Engineer: A loop proline, with binder side chains gathered around it, marks the site on our target, a multidrug resistance protein from Gammaproteobacteria.

The target sequence is: MKLNALVNLTTLKVTTAFIMTIAMSSALTACAPANEQQTDTQVVQTVKLSPVMTNAKQYTRTFPAEVAAVKTIDLSFEVSGRLINTKLQTGSVANEGEILAQIDPTLFKQRVQEAQTRLKQAARDLKRIEATAKNGLASQSQLDNAKTNFELAEIALSKAEQDLSYTSLSAPFNAQVSERLVENGNYVKAGDIIAKLQDVSLFYFNVNVPERLLSSYQQGSLVKTEAHIISAPEKKYELTYIEHATQPDPITQTYKVVFAAQVSDNSLTPGARAIVKVSLQDNANDDVMLIPFNALQGSNADGFHVWAYDKTNSTVQKRNVEVLKVDNNMAAIAQGLNKDDLVVAAGAPKMREGLAVKPYKAEL

The starting minibinder, 72 residues long, is: SRLRSDNDVRFIDATLEDRIITARFRYHGMRITYNLPVFASHDGARVRPRGDRYEVYVELLGERFRFVLRRQ

Computed backbone of the complex, before any changes:
Amino acid sequence: MKLNALVNLTTLKVTTAFIMTIAMSSALTACAPANEQQTDTQVVQTVKLSPVMTNAKQYTRTFPAEVAAVKTIDLSFEVSGRLINTKLQTGSVANEGEILAQIDPTLFKQRVQEAQTRLKQAARDLKRIEATAKNGLASQSQLDNAKTNFELAEIALSKAEQDLSYTSLSAPFNAQVSERLVENGNYVKAGDIIAKLQDVSLFYFNVNVPERLLSSYQQGSLVKTEAHIISAPEKKYELTYIEHATQPDPITQTYKVVFAAQVSDNSLTPGARAIVKVSLQDNANDDVMLIPFNALQGSNADGFHVWAYDKTNSTVQKRNVEVLKVDNNMAAIAQGLNKDDLVVAAGAPKMREGLAVKPYKAEL
Amino acid sequence: SRLRSDNDVRFIDATLEDRIITARFRYHGMRITYNLPVFASHDGARVRPRGDRYEVYVELLGERFRFVLRRQ
Repeated sequence: MKLNALVNLTTLKVTTAFIMTIAMSSALTACAPANEQQTDTQVVQTVKLSPVMTNAKQYTRTFPAEVAAVKTIDLSFEVSGRLINTKLQTGSVANEGEILAQIDPTLFKQRVQEAQTRLKQAARDLKRIEATAKNGLASQSQLDNAKTNFELAEIALSKAEQDLSYTSLSAPFNAQVSERLVENGNYVKAGDIIAKLQDVSLFYFNVNVPERLLSSYQQGSLVKTEAHIISAPEKKYELTYIEHATQPDPITQTYKVVFAAQVSDNSLTPGARAIVKVSLQDNANDDVMLIPFNALQGSNADGFHVWAYDKTNSTVQKRNVEVLKVDNNMAAIAQGLNKDDLVVAAGAPKMREGLAVKPYKAEL
Repeated sequence: SRLRSDNDVRFIDATLEDRIITARFRYHGMRITYNLPVFASHDGARVRPRGDRYEVYVELLGERFRFVLRRQ
């Protein structure tokens, strides 16, 4: 069972849209030639243009989160002995292949040497009996016994070598020691957990989301998910959605949502408290265009229009629009405008169809 | 030596308790306990619910493992 990334938020009157304000206001600019410039030359009207903006807004939600490890390791030896070398200090980082702990190998090395000597002896005995049997002076039973003894010595050597190899523990991947359970010089038994390690390259961020927020979230686009640790807010971690629980916690009535982060600098510790910031794009109003209120001309009784700028010939054309909503700064246009359109924002009452105009401070 | 073929990781078993999958491996005289939540889904670790079971995929030390657990 999977859910899309964090869904459309119940925007609970987020449709009372916060408006992008255009910093430059009602200062009308008109082309007003001086009297000394009295020629019959036609004066091109200067107008202030505004790009049509979309209502596809990004907004953010934040959630407390707990950092969890993806991989943890309980380390133990397969053989017993006394520790003589450890790299198991809590908080330390070990690279793959690095020796983490070592049992005193002295007795194990002696056992290998003893088994090697016995194998050499059995090999010499076998060779001698084979030569004697070739001359007809040894029985098949003697040959079979020599072969069996040689094979037993091989097995004993292999076992001794294996036990010696078990005296050293190496890091199986880059890891951080989360807990050390032994000290140097301590005797450890085979199977006793001596340390716990954690992979420090990948972490989960667990977030609890209330049902109303989860269930009312539509197929909105998840733009960005990031986190910071409460104690170190300057460090940001990019997150990837993993999944969410299909059932709520029966006590809190929240759904667990899991994100993951790749980390390479050992800056996270499991159990850390974080803030997850989810940035969403509201696509429900993507077809709605926004213009400055001053660009809107007309009335409910007569119909609304704007003056669209034609870049090809530097003229304006009347374009009828269907207004959805108006506030002090912006008008929401349901129909009549496209995303790439430019409209006259200052000077609009002076416009007429096909009028040649000159953009003033056309800021794009 | 660190050659892949010389130090093969071997799967021992896996159990499920409290929505945590505990997979145990043996590697060159060492036991490795790999703990995964049942929702793990990323490179190197994936848990897929299949009816009354979890199919678990794990990559450890360049070796890939697949095993199945009941969802109890």

Analyst: That is target Pro172, which meets binder Tyr27, Met30, Ile32 and Leu61. Every structure and binding effect here comes from computation, not measurement.

Engineer: Each step is compared with the working design, the best binder so far. What comes of changing Arg26 to His, Gly29 to Val and Ser41 to Met?

Analyst: The predicted effect is negative, so the starting design stays. Binder Arg26 forms a salt bridge with target Glu78, which a shorter, mostly neutral histidine probably cannot keep. The variant has no reliable pose, though, and any of the substitutions could be responsible.

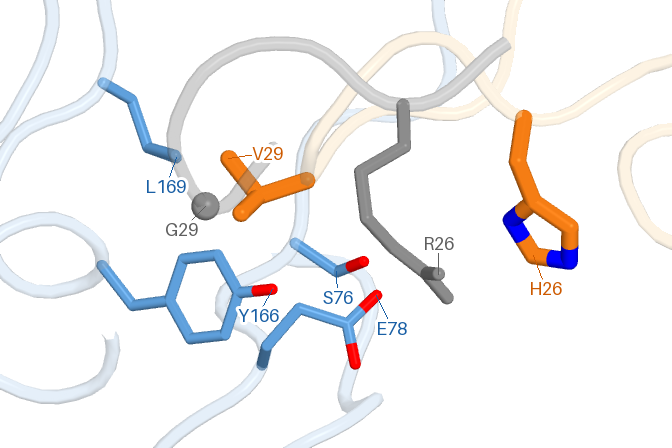
Gly29 to Val and Arg26 to His, with old side chains in gray, new ones in orange, and target Ser76, Glu78, Tyr166 and Leu169 in blue. These views use one predicted model apiece and draw its polar contacts as dashes; the text goes by what most predictions agree on, which may be fewer bonds.

Engineer: What about Met30 to Gln with Tyr34 to Phe?

Analyst: The predicted effect is neutral, and neither is kept. Binder Met30 lies against target Leu75, Leu169, Ser170 and Pro172, whereas glutamine packs only against Leu169 and hydrogen-bonds to the Ser170 backbone. Binder Phe34 keeps the contact with target Lys71 and adds Ile73 and Phe173, so gains and losses may cancel.

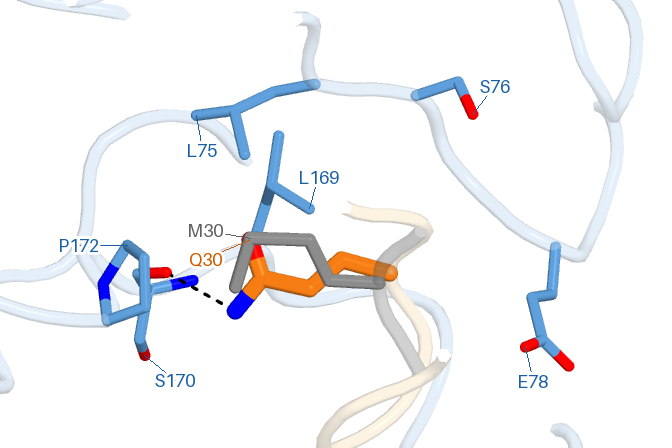
Met30 to Gln beside target Leu75, Leu169, Ser170 and Pro172.

Engineer: And Gly29 to Tyr with Ile32 to Tyr?

Analyst: That pair is disfavored by the calculation. Binder Gly29 grazes the target around Ser76 and Glu78, and Ile32 rests on target Pro172. Large rings may crowd these places, but the variant cannot be placed dependably enough to tell.

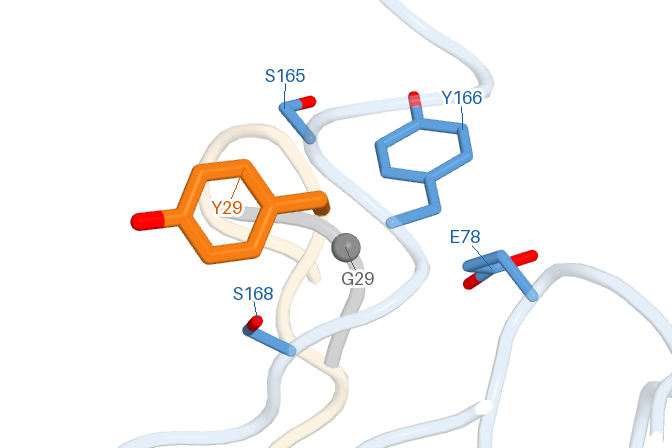
Gly29 to Tyr, laid onto the earlier pose, near target Glu78, Ser165, Tyr166 and Ser168.

Engineer: How do Gly29 to His, Ser41 to Trp and His42 to Leu fare?

Analyst: This variant is less likely to bind, by the model, and its pose is uncertain. Binder His42 touches target Val70 and hydrogen-bonds to Tyr204, a bond leucine's side chain cannot make. Added bulk at binder positions 29 and 41, which previously only skim the target, could equally be the cause.

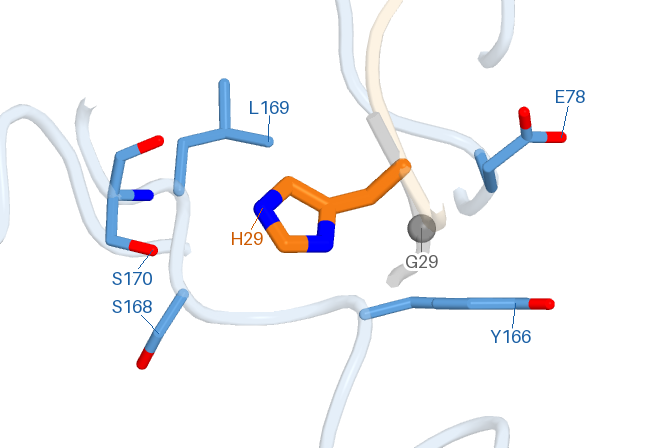
Gly29 to His near target Glu78, Tyr166 and Leu169.

Engineer: What happens with Arg31 to Thr and Ala40 to Leu?

Analyst: They are predicted to strengthen binding, and both enter the working design. The old residues hardly reach the target. Now binder Thr31 makes a backbone hydrogen bond with the backbone of target Asp74, Leu40 packs against target Tyr204 and Ile242, and Arg26 gains a hydrogen bond to target Ser76. Threonine suits strands and may help the two chains pair, while leucine covers a largely nonpolar patch. The credit cannot be divided between them.

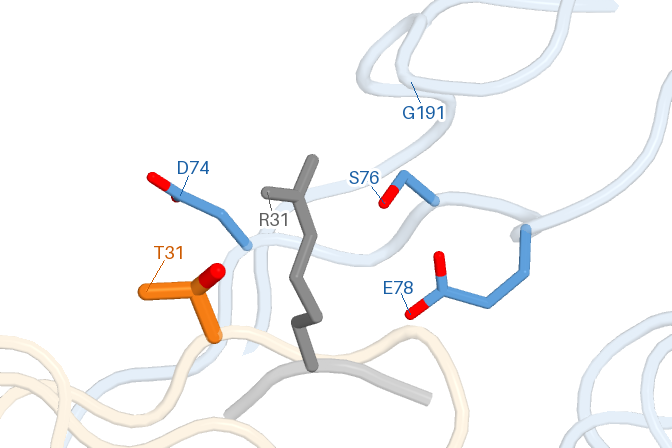
Arg31 to Thr with target Asp74, Ser76, Glu78 and Gly191.

Engineer: From there, what do Ile32 to Thr and Phe65 to Val do?

Analyst: Their predicted effect is strongly negative, with no trustworthy pose. In the working design, binder Ile32 sits against target Phe173, and threonine would offer that ring less nonpolar surface. Binder Phe65 has no stable target contact, so any harm there may come through the binder's own fold.

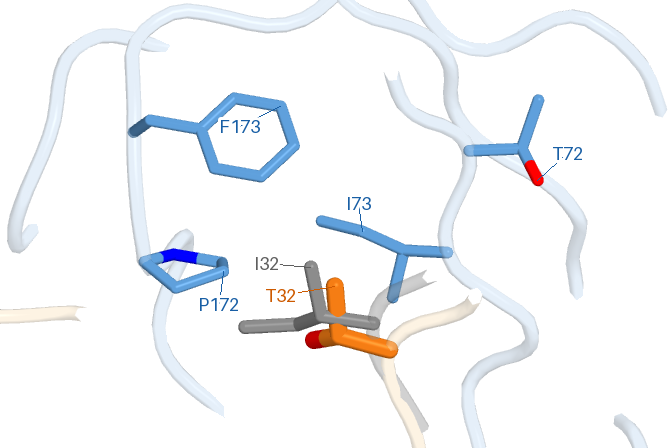
Ile32 to Thr beside target Thr72, Ile73, Pro172 and Phe173.

Engineer: And Met30 to Phe with Leu40 to Glu?

Analyst: The calculation disfavors this step. Binder Phe30 keeps methionine's contacts with target Ile73, Leu75 and Pro172 and adds Leu100, Leu169 and Ser170. However, binder Glu40 lets go of target Tyr204 and Ile242, the pose moves, and binder Gly29 loses a hydrogen bond to target Ser76. The extra packing may come at the expense of backbone alignment.

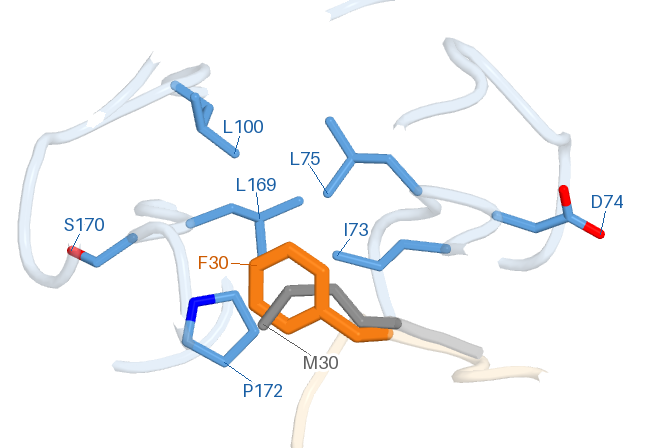
Met30 to Phe among target Ile73, Leu75, Leu100, Leu169 and Pro172.

Engineer: What about Gly29 to Tyr, Pro37 to Val and Glu63 to Tyr?

Analyst: By the model, that design is far less likely to bind, and it settles into no clear pose. Binder Gly29 pairs with the backbone of target Ser76, while Pro37 only brushes target Tyr204 and Glu63 makes no lasting contact. Glycine may permit a close approach that side chains obstruct, although no step replaces it alone.

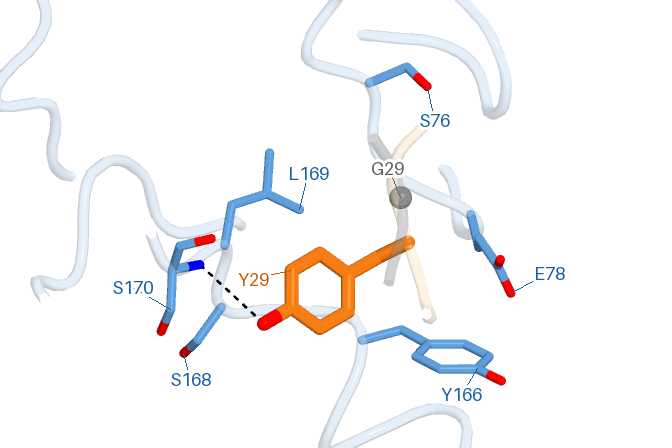
Gly29 to Tyr near target Ser76, Glu78, Tyr166 and Leu169.

Engineer: How about Tyr27 to Ala with Ile32 to Arg?

Analyst: They are predicted to weaken binding greatly. Binder Tyr27 and Ile32 cover target Pro172 and Phe173, respectively. Removing a ring and bringing a charge to that nonpolar patch plausibly spoils the fit, though there is no dependable pose to confirm it.

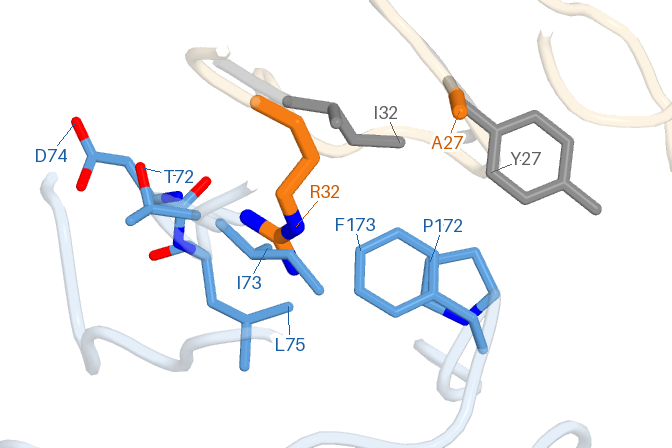
Ile32 to Arg and Tyr27 to Ala, laid onto the earlier pose, with target Ile73, Leu75, Pro172 and Phe173.

Engineer: What follows from Glu63 to Met and Phe65 to Trp?

Analyst: The variant is about as likely to bind, by the model, so the working design stands. Neither position holds a steady target contact before or after. Binder Tyr34 loses its packing against target Val70, at no evident cost.

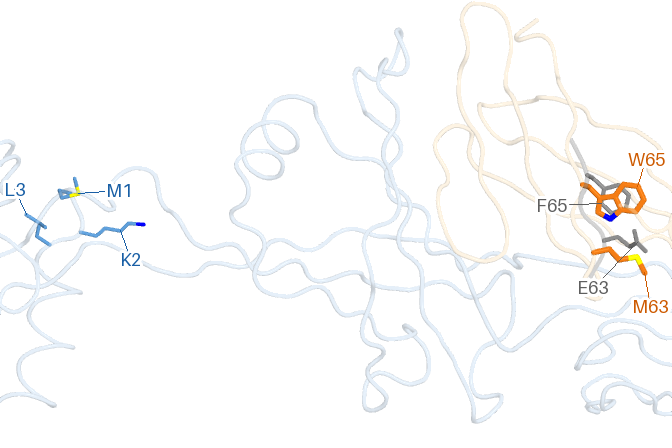
Phe65 to Trp and Glu63 to Met, shown with target Met1, Lys2 and Leu3.

Engineer: And Tyr34 to Ile, Arg64 to Ser and Arg66 to Phe?

Analyst: Here the predicted effect is negative. Binder Tyr34 lies across target Val70 and Lys71, and isoleucine may lack a ring's reach. Neither arginine steadily engages the target, and with the new pose unresolved, their part is unexplained.

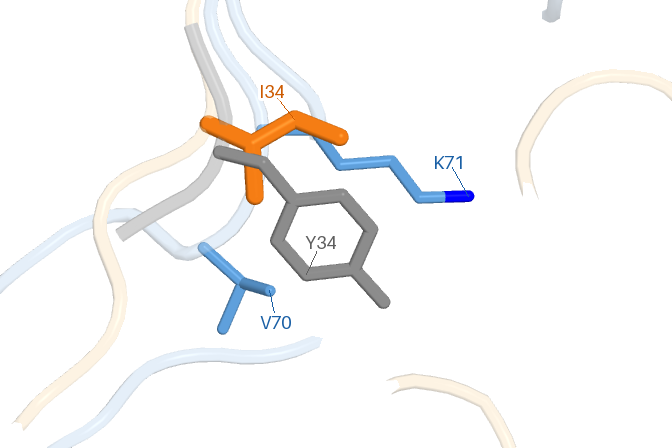
Tyr34 to Ile beside target Val70 and Lys71.

Engineer: What about Phe39 to Arg with Leu40 to Ala?

Analyst: The calculation favors the pair, which is carried forward. Binder Phe39 spans target Glu243, His244, Ala245, Lys256 and Val258. Arg39 keeps only Glu243, adding a backbone hydrogen bond, and the restored Ala40 just skims target Ile242. But the binder repositions: its Arg19 forms a salt bridge with target Glu243, its Pro37 packs against the same glutamate, and its Asn35 backbone hydrogen-bonds to target Tyr204. These gains seem to outweigh the lost packing.

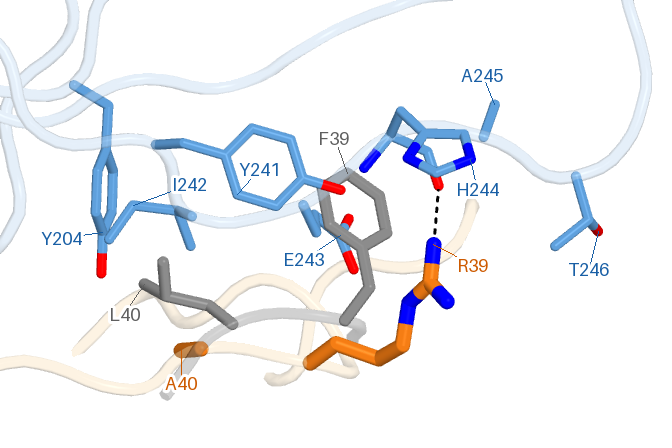
Phe39 to Arg and Leu40 to Ala near target Tyr204, Ile242, Glu243 and His244.

Engineer: How do Thr33 to Arg, His42 to Ile and Asp43 to Pro turn out?

Analyst: The predicted effect is positive, and all three join the working design, with another shift in pose. Binder Arg33 retains the backbone pairing with target Thr72 and adds a salt bridge to Asp74. Binder Ile42 gives up histidine's bond and packing with target Tyr204, keeps Ile242 and gains Leu202. Pro43, like the aspartate it replaces, makes only glancing contact. Both charge pairing and nonpolar fit may contribute.

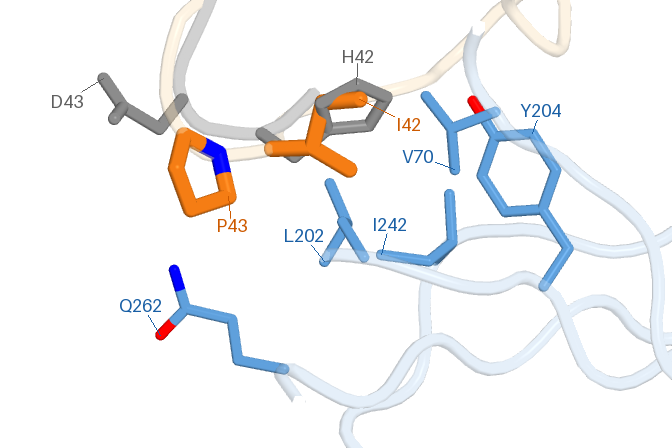
His42 to Ile and Asp43 to Pro with target Leu202, Tyr204, Ile242 and Gln262.

Engineer: And His28 to Asn with Arg33 to Pro?

Analyst: That step is heavily disfavored by the calculation and yields no convincing pose. Proline cannot form the salt bridge to target Asp74, and it lacks the amide hydrogen used in strand pairing, so it probably disturbs the link to target Thr72 too. Binder His28 scarcely meets target Leu169, making it the lesser suspect.

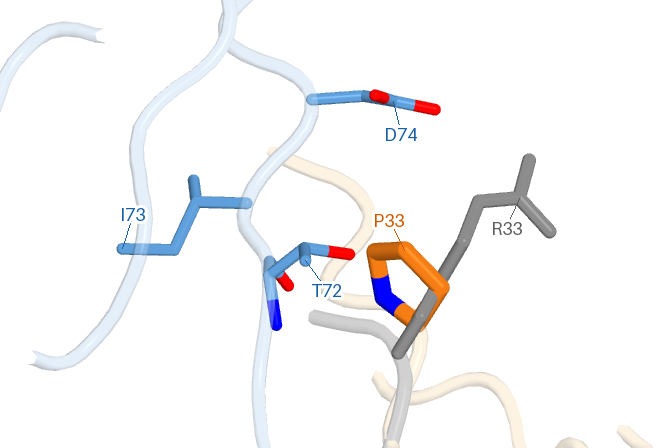
Arg33 to Pro, laid onto the earlier pose, opposite target Thr72, Ile73 and Asp74.

Engineer: What do Ile20 to Tyr, Asn35 to Tyr and Ser41 to Phe do?

Analyst: They are predicted to weaken binding sharply. Binder Tyr35 stays paired with target Val70 and reaches Thr72 and Pro270, but loses the bond to Tyr204. Binder Phe41 trades a faint touch on target Ile242 for packing against His244, Ala245, Lys256 and Val258 and a backbone bond to Asn206. Binder Tyr20 finds no steady partner. The pose moves and binder Arg19 loses its contacts, including the salt bridge to target Glu243, which the new packing apparently cannot offset.

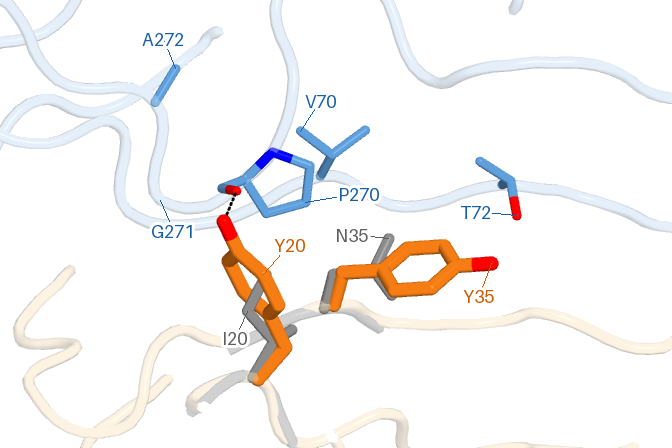
Asn35 to Tyr and Ile20 to Tyr, with the old binder laid onto the new pose, near target Val70, Thr72 and Pro270.

Engineer: Which design comes out best overall?

Analyst: The one carrying Arg31 to Thr, Thr33 to Arg, Phe39 to Arg, His42 to Ile and Asp43 to Pro. By the model it is far more likely to bind than the start, and its interface is predicted with confidence.

Its sequence is: SRLRSDNDVRFIDATLEDRIITARFRYHGMTIRYNLPVRASIPGARVRPRGDRYEVYVELLGERFRFVLRRQ

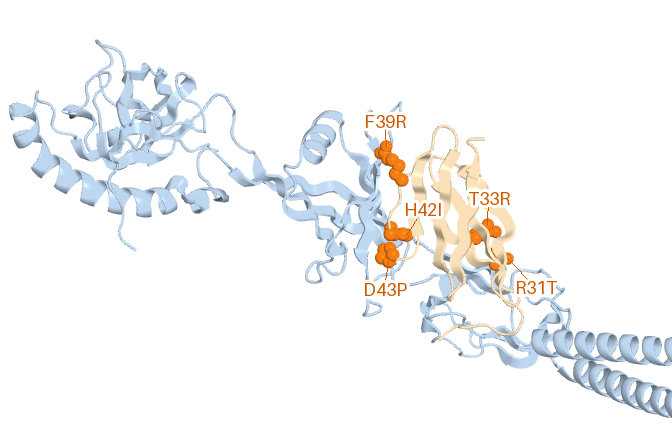
The final complex, with the target in pale blue, the binder in pale orange and side chains that differ from the start as orange spheres.

Engineer: So what does this target want from a binder?

Analyst: The predictions favor backbone pairing, with binder Gly29, Thr31, Arg33 and Asn35 opposite target Ser76, Asp74, Thr72 and Val70. Alongside, they favor nonpolar or aromatic side chains: binder Tyr27, Met30 and Leu61 on target Pro172, Ile32 on target Phe173, Tyr34 on target Val70 and Lys71, Pro37 on target Tyr204, and Ile42 on target Leu202 and Ile242. Binder arginines at 19, 26 and 33 answer target Glu243, Glu78 and Asp74.

Because the substitutions come in groups, the cautions are inferences. The predictions argue against bulk at binder position 29, polar or oversized residues at 32, proline at 33, losing the ring at 34, and extra packing that displaces the hydrogen bonds and salt bridges.